Biochemist: The target is a RES domain-containing protein from Dokdonia, possibly just one domain of it: MRVYRIAKGKYAQDLSGEGARLYGGRWNRKGTSVLYTAGNSSLAMLEKLVHIPPYVFPKDLKITVLEFPDKVGVGQITLDDLPVDWMHRPEHPSVLDIGDQFVMQSEFLCLKVPSAINPIDHNVLLNPKHRDFSKVKIIDELPIIFDRRLLKEV

The starting design is an 88-residue minibinder: SEEEERIEEAREVFERAFRILIEFAEFFFENGQIDEEDREELKEKVLENIFEKKFNYLKNGISKKLDFDDILDDLLDDIFGPIIYQRF

Modelled complex:
């Protein structure tokens, strides 16, 4: 399986999930280390566009391609597993529980979850503490350029 | 003097960077990406990093022209990198 992250500098190679542990995320509370990735490179770009202030966008971004064997365990959450308003902010407690329990139970290396940006696509959560996390490999790191039309403020 | 002009330029650049970085902390808080405690801690980090970077510039030689975009980008990475790159 291949998954995608966009970052730069020291963060491009950092697979620790430390930012999610420090600040929480859509699928986890503070204290849970989760590595967030996208199921495709275009979705990785969309996730950056919606989560960063449009008036100052980071320079010199890289896309990192991660690869790991499917046989090591792949969990999945579908839209049917979620409350109707699961994309609501503040995050629904049951959505936060999903990521927290995924890491705590450590049954699966990765969990496919719907994207709040495009629910027919998926993001992939990785558990940095899973026994098979050492099988996650960075297989590529490429410069990525956002088309200037994507960076215009509406 | 030329030195006085460079000191004033540095103040203006770092004041502008400070305001923008505070707006980042507010944006993440208003978007529900961080809580109030995180917002305040990040504002403190902004102040500390601005002070350190300005002090080092003024102490170690001010012959190099300041590039606002490079300074801002470095500070964004140092302060907000975990939020921007490790949470999606």
């Amino acid at each position: 399986m291949r998954v995608y992250r966009i970052a730069k500098g020291k963060y491009a190679q950092d697979l620790s999930g430390e930012g999610a542990r420090l600040y929480g995320g859509r699928w986890n509370r503070k204290g849970t280390s989760v590595l967030y990735t996208a199921g495709n490179s275009s979705l990785a770009m969309l996730e950056k566009l919606v989560h960063i202030p449009p008036y100052v966008f980071p320079k010199d971004l890289k896309i990192t391609v991660l690869e790991f064997p499917d046989k090591v365990g792949v969990g999945q959450i579908t839209l049917d597993d979620l409350p109707v308003d699961w994309m609501h902010r503040p995050e629904h407690p049951s959505v936060l529980d999903i990521g927290d329990q995924f890491v705590m139970q450590s049954e699966f290396l990765c969990l496919k979850v719907p994207s709040a940006i495009n629910p027919i696509d998926h993001n992939v959560l990785l558990n940095p503490k899973h026994r098979d996390f050492s099988k996650v490999k960075i297989i590529d790191e490429l410069p990525i350029i956002f088309d200037r039309r994507l960076l215009k403020e509406v | 003097s030329e030195e006085e002009e460079r000191i004033e330029e540095a103040r203006e650049v770092f004041e502008r960077a400070f305001r923008i970085l505070i707006e980042f902390a507010e944006f993440f808080f208003e978007n529900g990406q961080i809580d109030e405690e995180d917002r305040e801690e990040l504002k403190e980090k902004v102040l500390e990093n601005i002070f350190e970077k300005k002090f080092n510039y003024l102490k170690n030689g001010i012959s190099k022209k300041l590039d606002f975009d490079d300074i801002l980008d470095d500070l964004l990475d140092d302060i907000f990198g975990p939020i921007i790159y490790q949470r999606f």

Where do they meet?

Structural biologist: All structures and binding outcomes here come from computation, not measurement. Binder helix 1 lies against a hydrophobic target loop carrying I52, P53 and V56. Helix 2 and the loop before it face target Y23 and K30. Helix 3 and the tail run past target K8, Y11 and Y23 to Y36.

Biochemist: What does E to I at binder position 23 do?

Structural biologist: This helix 1 glutamate only grazes target Y55. Predicted binding is essentially unchanged, so the starting design remains the running best. Isoleucine does rest against Y55, but that added contact brings no evident benefit.

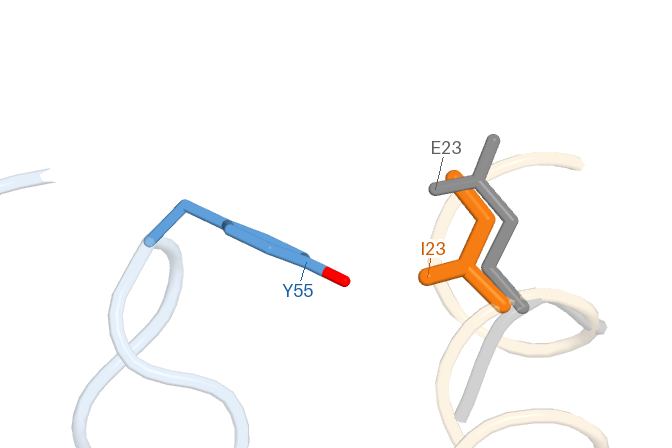
E to I at position 23 beside target Y55, with the old side chain gray, the new one orange and target residues blue. In every panel, a dashed line is a polar contact in that particular model; some don't hold up in repeat predictions, and the text doesn't count them.

Biochemist: And I to E at position 34?

Structural biologist: This loop isoleucine brushes target Y23. The predicted effect is strongly negative, and the mutation is dropped. Glutamate finds no lasting partner, while binder F27 loses target I52 and binder F28 loses target P53. A charge here may disturb the loop that positions helix 1.

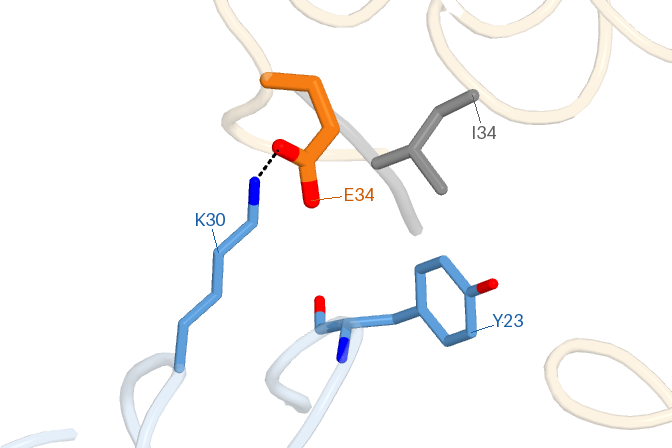
I to E at position 34 near target Y23 and K30, with the old binder overlaid on the new pose.

Biochemist: What about P to F at position 82?

Structural biologist: The proline, in helix 3, sits against target Y11 and Y23. The mutation is predicted to boost binding and joins the running best. Phenylalanine keeps both contacts and adds target E18, G19 and L22. The gain may come from wider coverage or from lifting proline's backbone constraint.

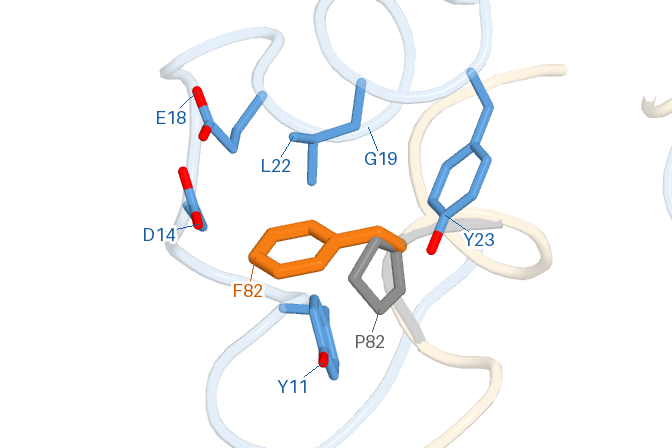
P to F at position 82, with target Y11, E18, G19, L22 and Y23.

Biochemist: The next step combines I to V at position 83, Q to G at position 86 and R to T at position 87. What happens?

Structural biologist: Binder I83 touches target Y23, and binder Q86 hydrogen-bonds to target D14, E18 and G19. Binder R87 lies against target G19 and Y23 and bonds to the G24 backbone. The predicted effect is positive, so all three carry forward. Valine keeps Y23, glycine gives up glutamine's bonds, and threonine meets target A20, G25 and Y36. Smaller residues may let the tail settle better, though none can take individual credit.

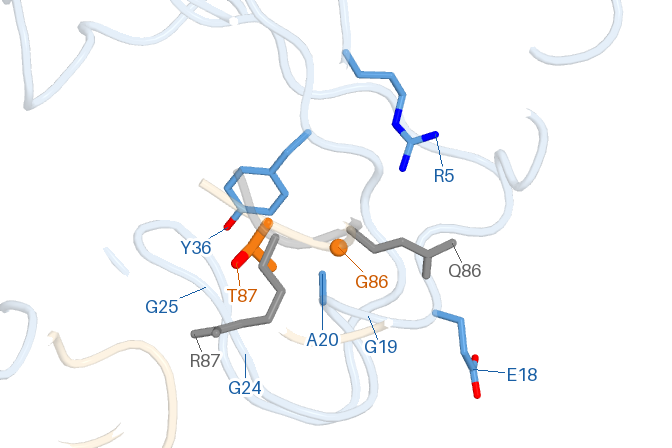
Q to G at position 86 and R to T at position 87, with target G19, A20, G25 and Y36.

Biochemist: How does D to V at position 73 fare?

Structural biologist: This helix 3 aspartate forms a salt bridge with target K8 and a hydrogen bond to the target's K59 backbone. Replacing it is predicted to diminish binding, so it stays. Valine only skims target K8 and V56, and losing those polar interactions probably explains the cost.

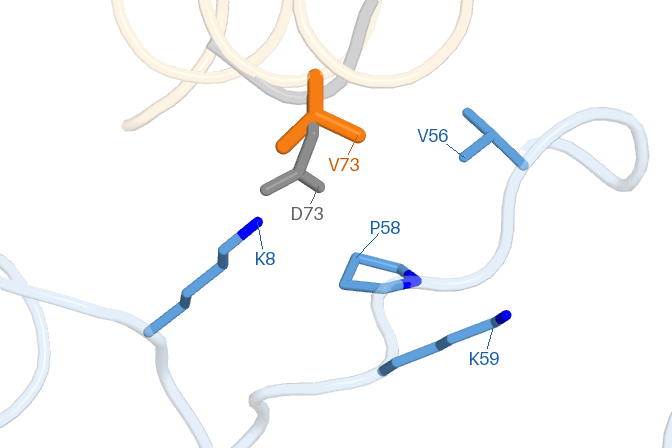
D to V at position 73, with target K8, V56 and K59.

Biochemist: What if T to R at position 87 restores the arginine?

Structural biologist: Threonine contacts target A20, G25 and Y36. The predicted effect is neutral, and threonine remains. Arginine keeps A20 and Y36 and regains its bond to target G24. This suggests the earlier gain owes more to position 83, position 86 or both.

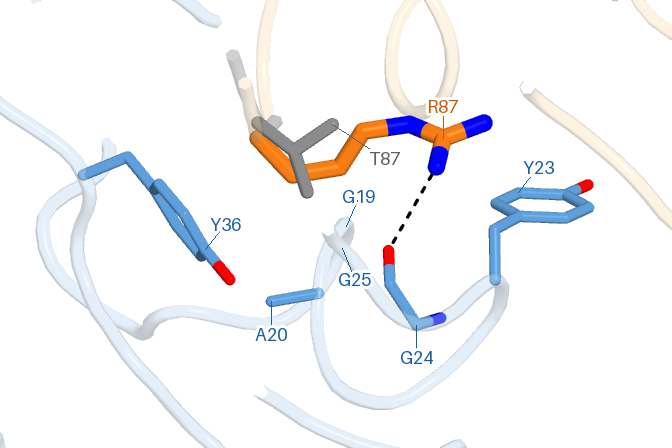
T to R at position 87, with target A20, G24, G25 and Y36.

Biochemist: Now take D to F at position 38, F to I at position 82 and V to F at position 83.

Structural biologist: All three old residues touch target Y23. Binder D38 also pairs with target K30, and binder F82 covers target Y11, E18, G19 and L22. The combination is predicted to diminish binding sharply and is discarded. Positions 82 and 83 keep their partners, but the K30 salt bridge disappears, and helix 1 loses contacts with target I52 and P53. The missing charge or crowding around Y23 could be responsible.

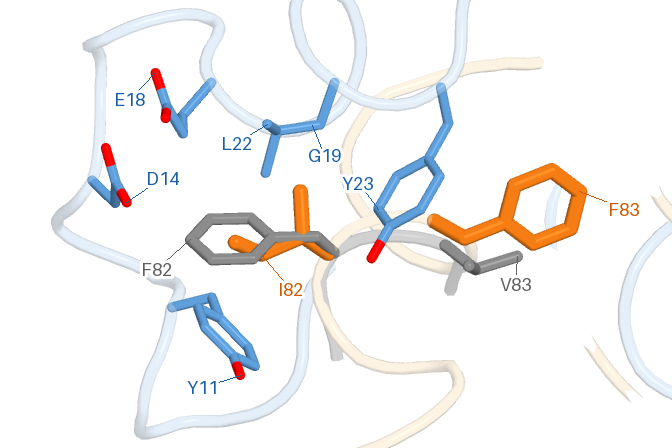
F to I at position 82 and V to F at position 83, with target Y11, L22 and Y23.

Biochemist: What about E to V at position 37, L to I at position 76 and Y to L at position 85?

Structural biologist: Binder E37 and L76 lightly touch target K30 and V56, respectively. Binder Y85 nestles against target A7, K8, Y11 and L61, its backbone bonding to target R5. The predicted effect is strongly negative, so none is kept. Valine has no stable contact and isoleucine reaches K8, while leucine rests only against R5 and Y11. Losing tyrosine's broad fit is a plausible cause, though this step doesn't isolate it.

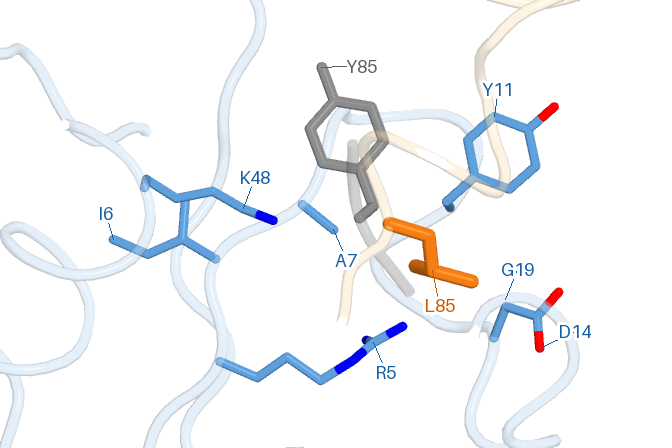
Y to L at position 85, with target R5, A7 and Y11.

Biochemist: And F to Y at position 24, D to G at position 35 and D to E at position 69?

Structural biologist: Binder F24 lies on target P53 and V56, binder D35 pairs with target K30, and binder D69 grazes target K59. Predicted binding holds level, and the running best stands. Tyrosine adds target I52 and a bond to the V56 backbone, glycine forfeits the salt bridge, and glutamate stays peripheral. Gains and losses may cancel, or each may be small.

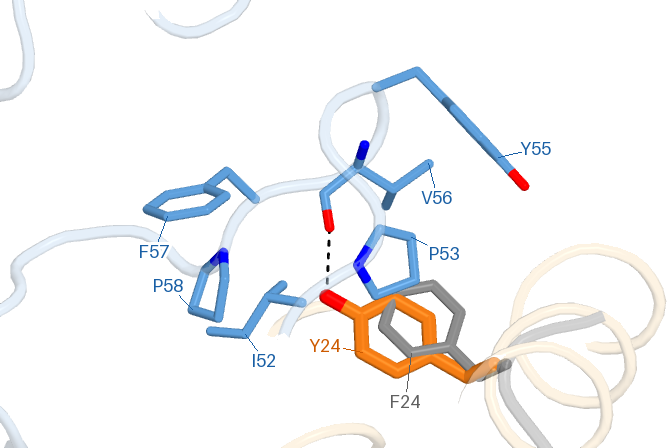
F to Y at position 24, with target I52, P53 and V56.

Biochemist: What follows from Q to E at position 33?

Structural biologist: This loop glutamine leans on target H51 and hydrogen-bonds to its backbone. The mutation is predicted to diminish binding and is set aside. Glutamate bonds to the histidine side chain instead. It cannot donate a hydrogen bond as glutamine's amide does, which may be what the backbone needs.

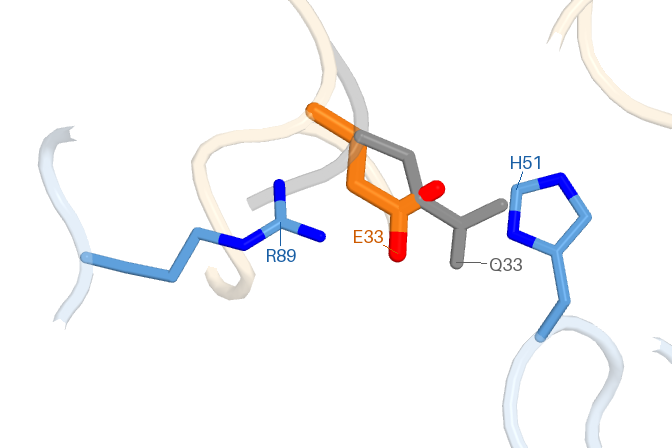
Q to E at position 33, with target H51 and R89.

Biochemist: How about F to Y at position 88?

Structural biologist: The terminal phenylalanine contacts target Y36, T37, A38, E47 and N123. The prediction hardly moves, so phenylalanine stays. Tyrosine touches the same residues, its hydroxyl apparently adding little.

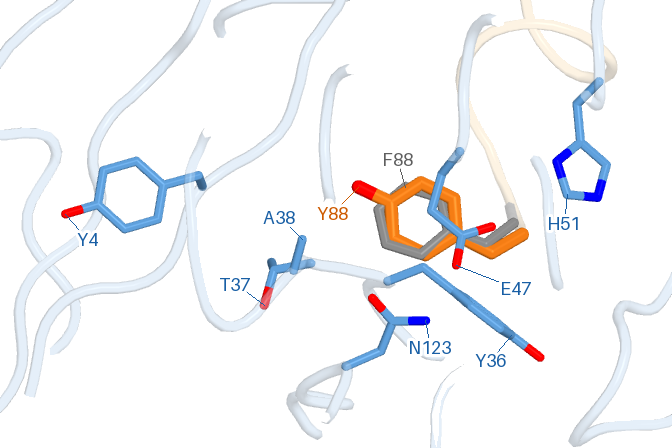
F to Y at position 88, with target Y36, T37, A38, E47 and N123.

Biochemist: And D to R at position 38?

Structural biologist: That helix 2 aspartate touches target Y23 and pairs with target K30. Here the predicted effect is strongly negative, and aspartate is retained. Arginine keeps Y23 and bonds to the target's L22 backbone, but puts a positive charge beside K30. Helix 1 again loses contacts with target I52 and P53. Both replacements at this position remove the salt bridge, suggesting it anchors the pose.

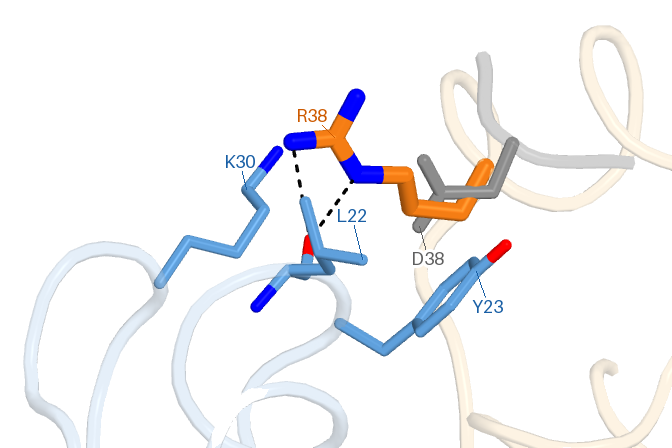
D to R at position 38, with target L22, Y23 and K30.

Biochemist: What does L to Y at position 42 do?

Structural biologist: This helix 2 leucine just reaches target Y23. The mutation is predicted to diminish binding, so leucine remains. Tyrosine presses against Y23 and hydrogen-bonds to it, so the contacts don't explain the decline.

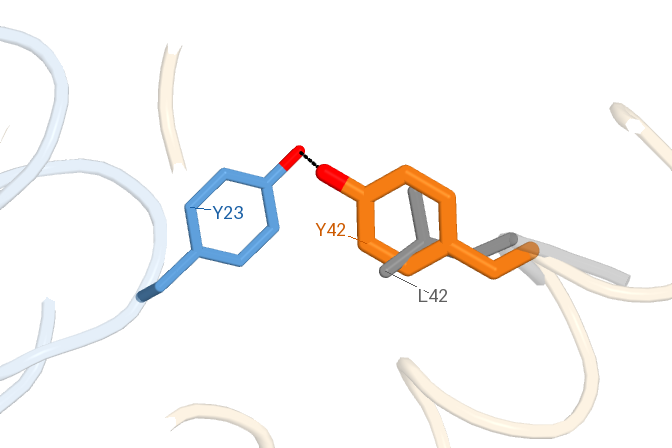
L to Y at position 42, beside target Y23.

Biochemist: What about F to A at position 24?

Structural biologist: The phenylalanine lies against target P53 and V56. Alanine is predicted to boost binding and enters the running best. It makes little contact itself, but binder I20 and E23 now rest on target Y55, with a hydrogen bond from the E23 backbone. Removing the ring may let helix 1 settle closer there.

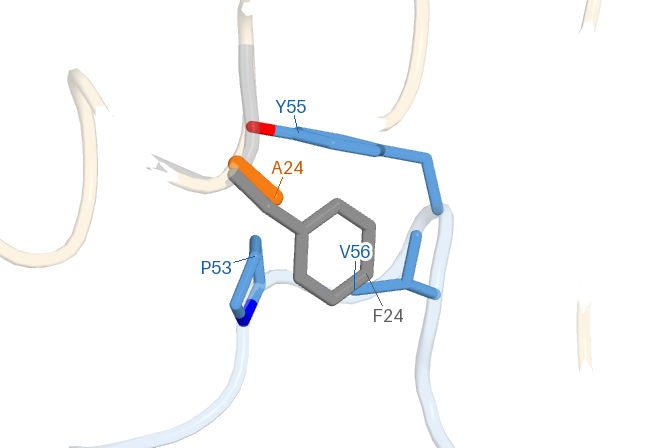
F to A at position 24, with target P53, Y55 and V56.

Biochemist: And F to N at position 82?

Structural biologist: Phenylalanine spans target Y11, E18, G19, L22 and Y23. The predicted effect is about neutral, leaving the running best unchanged. Asparagine keeps only G19, L22 and Y23, so the earlier gain probably doesn't require an aromatic ring.

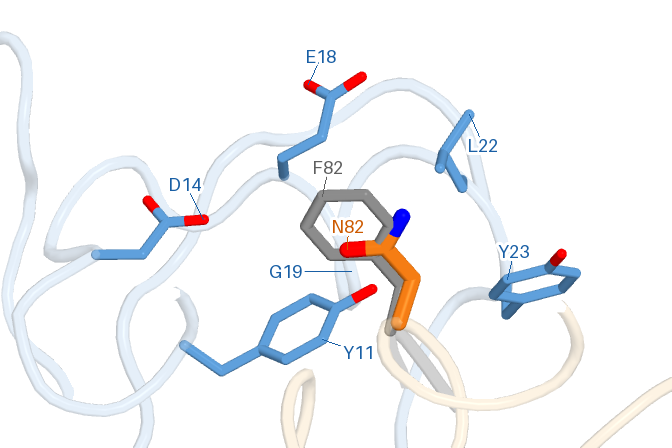
F to N at position 82, with target Y11, E18, G19, L22 and Y23.

Biochemist: Which design comes out best overall?

Structural biologist: The one carrying A24, F82, V83, G86 and T87. It is predicted to bind far better than the start, with a confidently modelled interface: SEEEERIEEAREVFERAFRILIEAAEFFFENGQIDEEDREELKEKVLENIFEKKFNYLKNGISKKLDFDDILDDLLDDIFGFVIYGTF

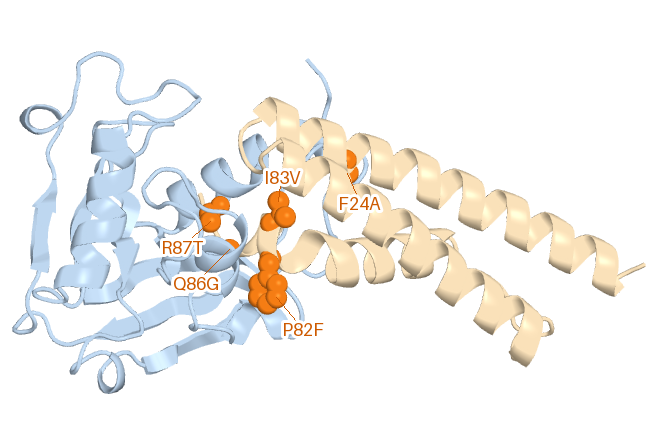
The final complex, with the target pale blue, the binder pale orange and side chains that differ from the start as orange spheres.

Biochemist: So what does this target want from a binder?

Structural biologist: The predictions favor acidic residues at binder positions 38 and 73, facing target K30 and K8, and a glutamine at 33 for target H51. They favor a hydrophobic residue at 34, with binder F27 and F28 seated on target I52 and P53. Tyrosine at 85 probably matters, while either phenylalanine or tyrosine serves at 88. Alanine suits 24, phenylalanine or asparagine is preferable to proline at 82, and smaller residues at 83, 86 and 87 work as a group, though 87 also accepts arginine.

They disfavor removing those two acids, putting glutamate at 33 or 34, and placing tyrosine at 42. Extra contacts alone don't reliably improve predicted binding, and trimming a side chain can do more by letting its neighbors fit.